Substitutions in a minibinder against TsaE

The target was the tRNA threonylcarbamoyladenosine biosynthesis protein TsaE from the Terrabacteria group.

Target sequence: MASDAVGAVSLVAATPDEMVRLGQRMGALLAAGDLVLLYGDLGAGKTTLVKGIALGLGVADQVASPTFALIHLHRGRVALCHVDLYRLDSADQLEPLGLEECLEGDAVTVVEWPEIASDWLPPCRLEVRISLAEGADVADEAVDATPRLVEITGRGARMQSLVKELANAGAGA

Starting minibinder sequence: QEFDSEAAKEVFREATKADAAALLDSGVKIDEEKVRFLERVLERMRASGKASEEMVALFEAQIEFYRERL

Predicted structure:
Amino acid sequence: MASDAVGAVSLVAATPDEMVRLGQRMGALLAAGDLVLLYGDLGAGKTTLVKGIALGLGVADQVASPTFALIHLHRGRVALCHVDLYRLDSADQLEPLGLEECLEGDAVTVVEWPEIASDWLPPCRLEVRISLAEGADVADEAVDATPRLVEITGRGARMQSLVKELANAGAGA
Amino acid sequence: QEFDSEAAKEVFREATKADAAALLDSGVKIDEEKVRFLERVLERMRASGKASEEMVALFEAQIEFYRERL
Repeated sequence: MASDAVGAVSLVAATPDEMVRLGQRMGALLAAGDLVLLYGDLGAGKTTLVKGIALGLGVADQVASPTFALIHLHRGRVALCHVDLYRLDSADQLEPLGLEECLEGDAVTVVEWPEIASDWLPPCRLEVRISLAEGADVADEAVDATPRLVEITGRGARMQSLVKELANAGAGA
Repeated sequence: QEFDSEAAKEVFREATKADAAALLDSGVKIDEEKVRFLERVLERMRASGKASEEMVALFEAQIEFYRERL
């Protein structure tokens, strides 16, 4: 029944604060060397989730999407390498960035807009897809209050175990 | 083709500085260590010989912007 979905969980974040708390739970489980890919349209909540992840990693800095900067490194109990590939339009642009420093270092690497890089990046990773919940016909001003669907898939044994932990945390706190 | 690249670099430089300013206004802290990290990335890009002039210009612009404000 659920055997094919062992490494996946679907969660709802009804508010930005809930998205931050989800990220915080994720950050508490992530370890140096882990990779997280964040998918979702502009305004879906990717950077809000990263703010939560940063809190879970013990990062004291304010976090905002790197966008044109492409890469931000944040110190914490575990370092966070925050990458935003929105401005890139081909995989050829990835090699010169030297992302290996983040991926092979003592950081958790979180990549927003990873589509052009997904085949280039390591296969052991979390994949997180954020979308607006169904039936939300609200004006742009109310978008922040619209619930988000958060689909988390763990690729590789470590990430699958992490997803199971995320799913259980909601049940057993 | 080539002319578009030069104009695109200037547009990207201006957008990068505007984005960097907005980040600082939002409360993002930029310190010496973070700028040194960006400089290391730029050095790798230059040493590779494979980075586009656009990419180099973007990193140069943000590093310049932040260093003026440290």

Every structure and effect described here was computed, and none rests on a binding measurement.

Trial 1. The starting design served as the first template, the best design so far on which each trial was built. The substitution was F to A at position 37, in binder helix 2. The template had no reliable pose on the target, so F37 had no assignable contacts. Predicted affinity was lower, and F37 was kept. The variant could not be placed either, though the loss of a large hydrophobic surface was a plausible cause.

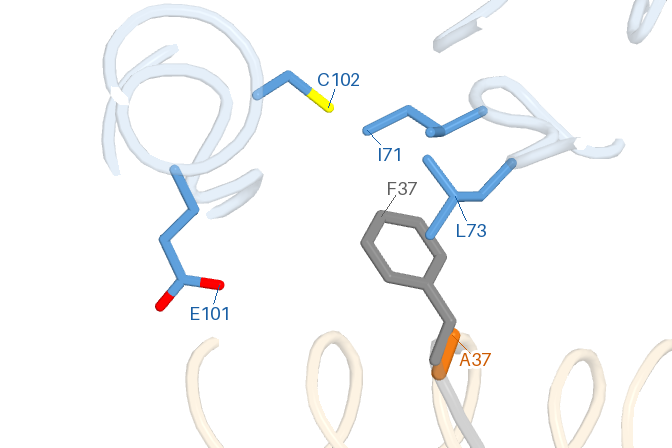
F to A at binder position 37, with the old side chain in gray, the new one in orange, and target I71, L73, E101 and C102 in blue. In every panel, a dashed line is a polar contact in that particular model; the text counts only contacts that most of the models share.

Trial 2. The substitution was G to Q at position 27, in the loop after binder helix 1, where no contacts could be assigned. The modelled interaction got weaker, and the template stood. The pose remained uncertain. Glycine allows backbone angles that other residues adopt poorly, and the loop may have needed that freedom.

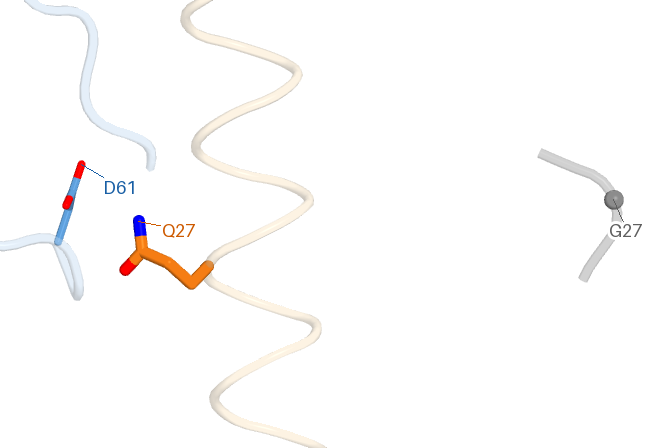
G to Q at binder position 27, with target D61 and the old binder laid onto the new pose.

Trial 3. A change of K to E at position 34 reversed a charge in binder helix 2, at a lysine with no established partner. Predicted affinity was about the same, and the change was not adopted. Exchanging one long, charged side chain for another left the binder without a settled position.

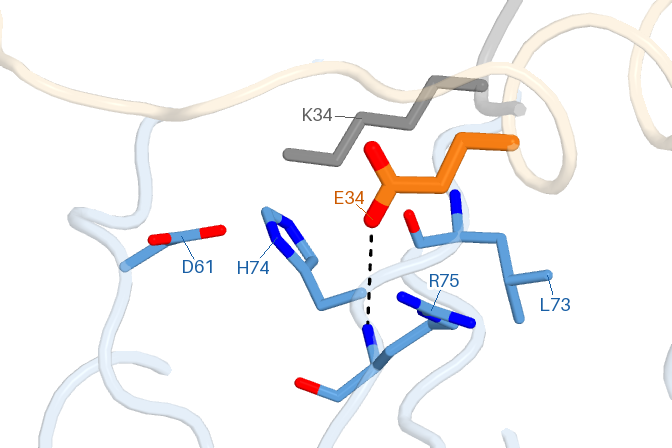
K to E at binder position 34, with target D61, L73, H74 and R75.

Trial 4. Three substitutions were combined, one in each binder helix: L to Y at position 23, F to V at position 37 and Q to F at position 62. None of the old residues had known contacts. The variant had lower predicted affinity and was discarded. No dependable pose emerged. Shrinking F37 echoed trial 1, but the individual effects could not be separated.

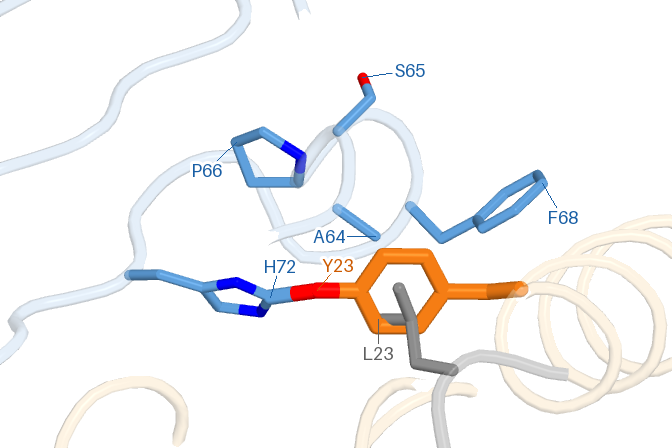
L to Y at binder position 23, with target A64, S65, P66, F68 and H72.

Trial 5. The substitution was L to I at position 38, in binder helix 2, whose contacts were still undefined. The modelled interaction was essentially unchanged, so leucine stayed. Isoleucine preserved the size and hydrophobicity of the side chain, and the docking remained unresolved.

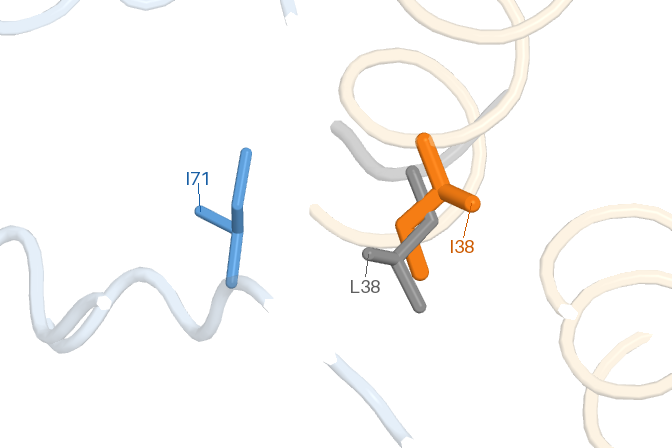
L to I at binder position 38, with target I71.

Trial 6. This trial combined A to Q at position 15 in binder helix 1, R to S at position 44 in helix 2, and K to W at position 50 in the following loop. The old residues had no identifiable partners. Together the changes weakened the modelled interaction, and none was retained. Losing two positive charges may have been unfavorable against an acidic target, but no trustworthy pose was available to support this.

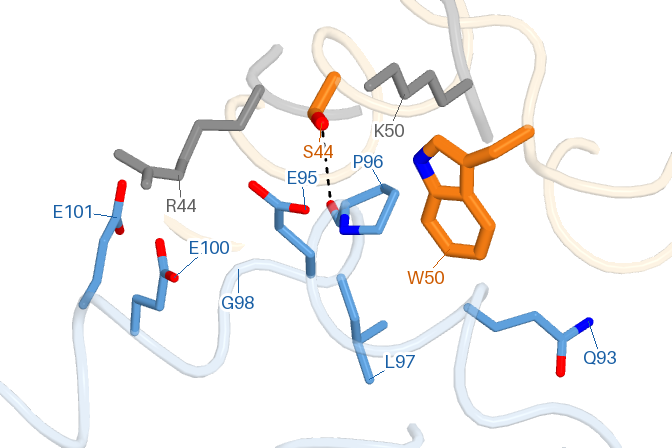
K to W at binder position 50 and R to S at position 44, with target E95, P96, L97, E100 and E101 among the residues drawn.

Trial 7. The substitutions were K to R at position 34 and R to Y at position 44, both in binder helix 2, and F to G at position 59 in helix 3. Their original contacts were likewise unknown. Predicted affinity came out lower, leaving the starting design as the template. Placement was again uncertain. Glycine removed an aromatic ring and tends to destabilize helices, although its part in the result was not isolated.

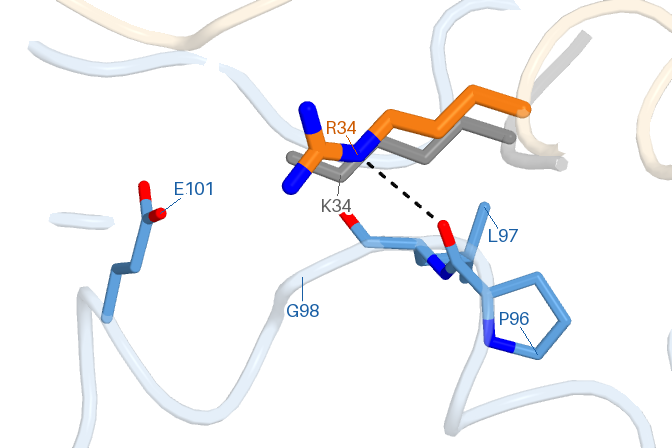
K to R at binder position 34, with target P96, L97, G98 and E101 and the old binder laid onto the new pose.

Trial 8. The single substitution was K to T at position 34, the helix 2 lysine with no defined contacts. Predicted affinity was far higher, and this variant became the template. The binder now had a credible pose, with T34 just grazing the target strand at H72 and L73. Such slight contact hardly explained so large a gain. A short, uncharged side chain may have let helix 2 approach the strand. Removing the positive charge was apparently insufficient, since glutamate had made no difference in trial 3.

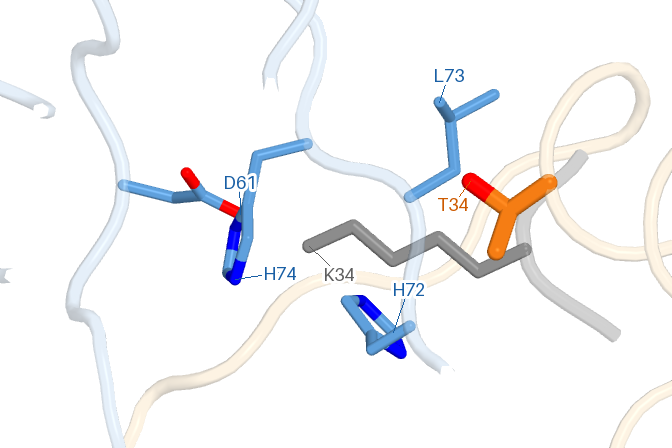
K to T at binder position 34, with target D61, H72, L73 and H74.

Trial 9. The substitution was D to G at position 19, in binder helix 1, where the aspartate rested against F68 in a target loop. The modelled interaction got much weaker, and D19 was kept. G19 made only marginal contact with that ring, and binder M55 lost its packing against target P96. Glycine probably both uncovered the ring and loosened the helix, with effects reaching across the interface.

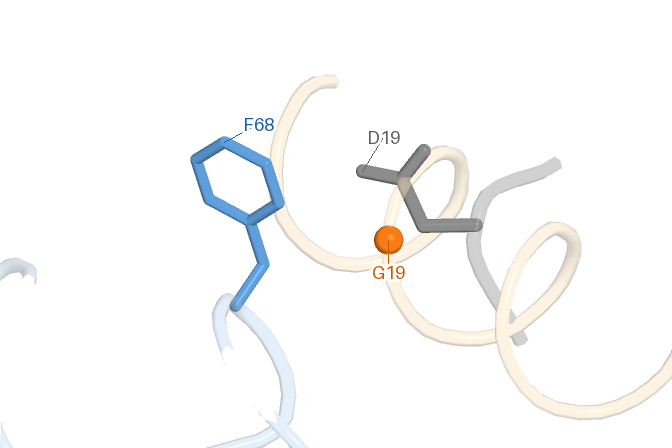
D to G at binder position 19, with target F68.

Trial 10. The substitution was K to S at position 50, in the loop between binder helices 2 and 3. The lysine lay along target E95 and formed a salt bridge with it. Predicted affinity was lower with serine, so the template was unchanged. S50 only brushed target P96, and the backbone hydrogen bond between binder K29 and target H72 also disappeared. Serine presumably lacked both the reach and the charge to engage E95.

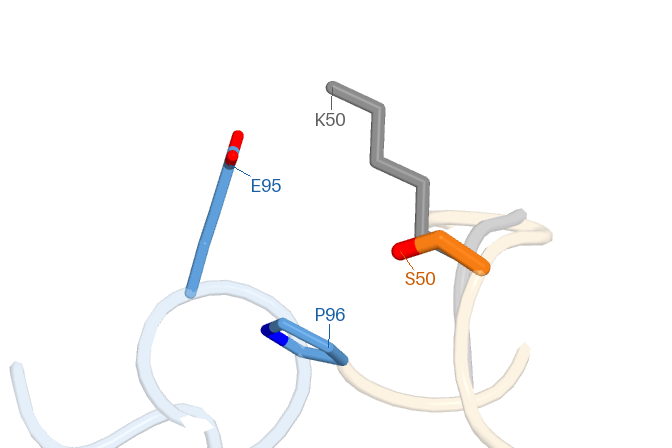
K to S at binder position 50, with target E95 and P96.

Trial 11. A change of Q to L at position 62 replaced a glutamine in binder helix 3 that sat against A69 in a target loop. The result was a far weaker modelled interaction, and glutamine stayed. The variant no longer had a reliable pose. One light contact did not account for this, but the site may have suited a flexible polar side chain better than a branched hydrophobic one.

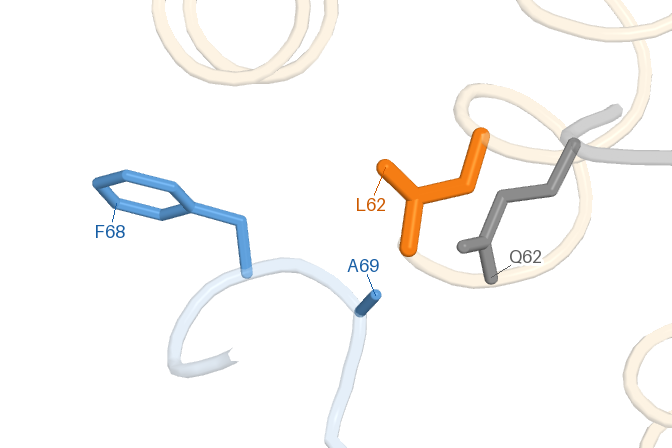
Q to L at binder position 62, with target F68 and A69.

Trial 12. Three substitutions were made together: D to N at position 19, V to T at position 28 and T to D at position 34. Binder D19 had contacted target F68, V28 in the first loop had nestled against target H72 and H74, and T34 had lightly touched target H72 and L73. Predicted affinity was much lower, and all three were dropped. The defined pose was lost. Added polarity at position 28 or charge at position 34 could have disturbed packing on the strand, but the loss of charge at position 19 could also have contributed.

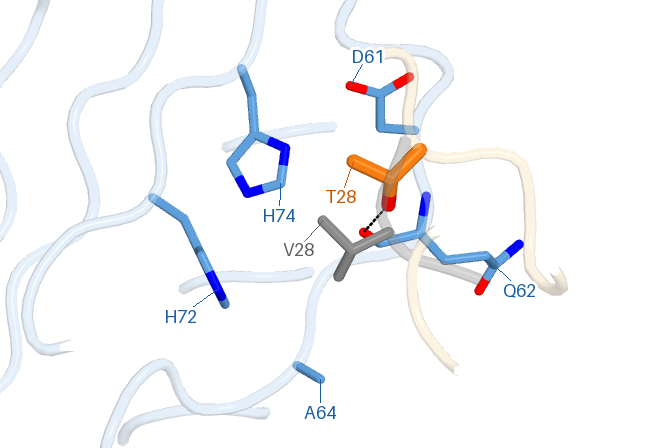
V to T at binder position 28, with target D61, Q62, A64, H72 and H74.

Trial 13. The substitutions were L to Y at position 23 and S to E at position 26, both in binder helix 1, and K to L at position 29 in the next loop. L23 had skimmed target A64, S65 and H72, and S26 had been in faint contact with target Q62 and A64. K29 had leaned on target D61 and made backbone hydrogen bonds to D61 and H72. The modelled interaction got stronger, and all three entered the template.

Y23 fitted against target A64, P66 and H72 and hydrogen-bonded to the A64 backbone, while E26 also met A64. L29 preserved the lysine's contacts, but binder M55 lost touch with target L97. Tyrosine, which offers both a ring and a hydroxyl, was a plausible contributor, though it was never tested alone. It had also appeared in trial 4, with different accompanying changes and without T34.

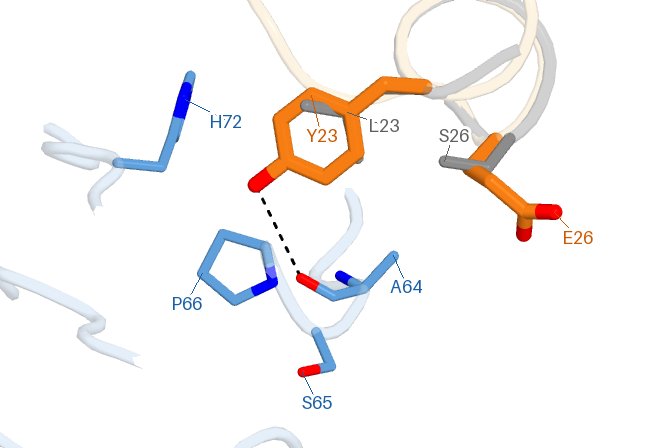
L to Y at binder position 23 and S to E at position 26, with target A64, S65, P66 and H72.

Trial 14. The substitution was V to L at position 28, the binder loop residue then lying against target H72. Higher predicted affinity made this variant the new template. L28 still contacted H72, and the main differences arose nearby. Binder Y23 gained hydrogen bonds to the backbone of target S65, T67 and F68, while E26 parted from target A64. The larger hydrophobic side chain may have shifted the local packing and seated the tyrosine better in the target loop.

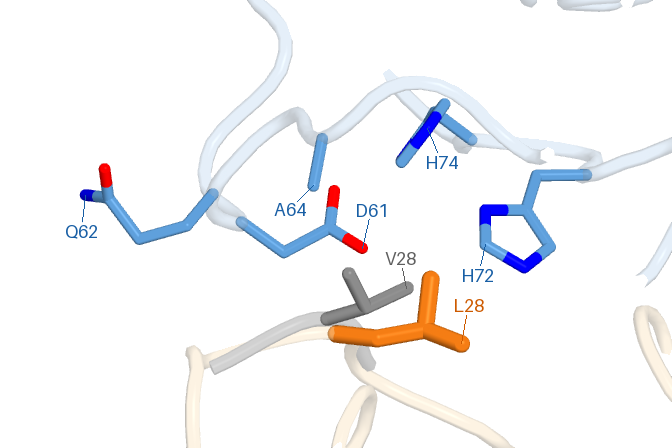
V to L at binder position 28, with target D61, Q62, A64, H72 and H74.

Trial 15. A change of D to E at position 19 lengthened the helix 1 side chain that contacted target F68. Predicted affinity stayed about level, and the template kept aspartate. E19 maintained the F68 contact, although binder Y23 lost its hydrogen bonds to the backbone of target T67 and F68. Either acidic residue seemed able to cover the ring, as glycine had not.

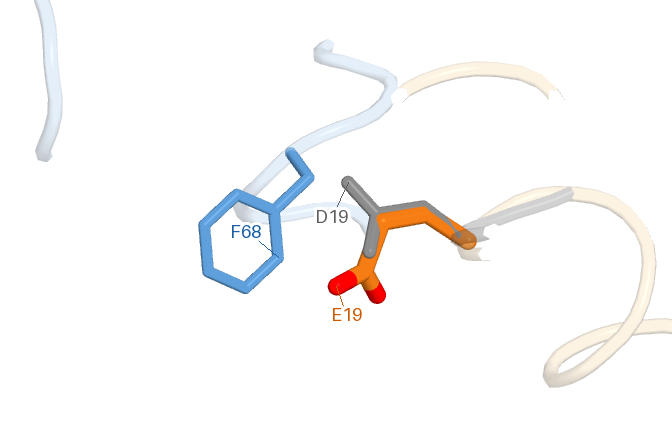
D to E at binder position 19, with target F68.

The best design overall came from trial 14 and carried Y23, E26, L28, L29 and T34. It had a confidently modelled interface and far higher predicted affinity than the start.

Final minibinder sequence: QEFDSEAAKEVFREATKADAAAYLDEGLLIDEETVRFLERVLERMRASGKASEEMVALFEAQIEFYRERL

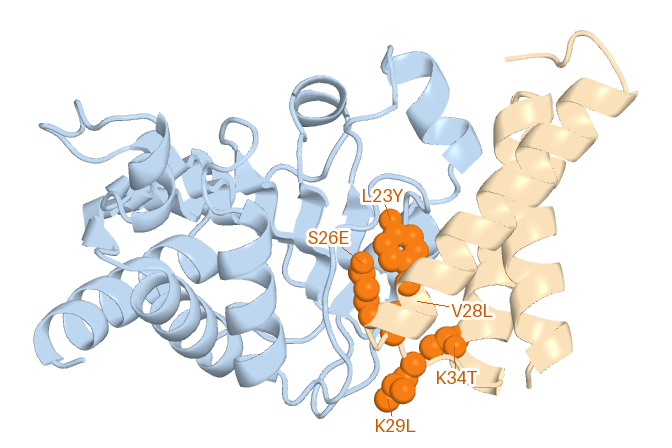
The whole final complex, with the target in pale blue, the binder in pale orange and the side chains that differ from the start as orange spheres.

Along the target's loop and strand from D61 to R75, the predictions favored a short, uncharged threonine at binder position 34 against target L73, and leucine at position 28 against target H72. They also favored designs with tyrosine at position 23, bonded to the target backbone from S65 to F68. An acidic residue at position 19 suited target F68, and glutamine at position 62 suited target A69. Binder G27 and L29 made backbone hydrogen bonds with target Q62 and D61, respectively.

The modelled hydrophobic center rested on binder F37, against target I71, L73, C81, E101 and C102. Binder M45, M55, L58 and F59 together covered target L70, I71, P96 and L97. Around it, the model paired opposite charges: binder K50 with target E95, binder R40 and R44 with target E101, R44 also with target E104, and binder D31 and E33 with target R75. Most of these contacts were not tested individually.

The predictions argued against lysine or glutamate at binder position 34, glycine at 19, serine at 50 and leucine at 62. With less certainty, because no pose supported the comparison, they also favored keeping glycine at 27 and the aromatic ring at 37.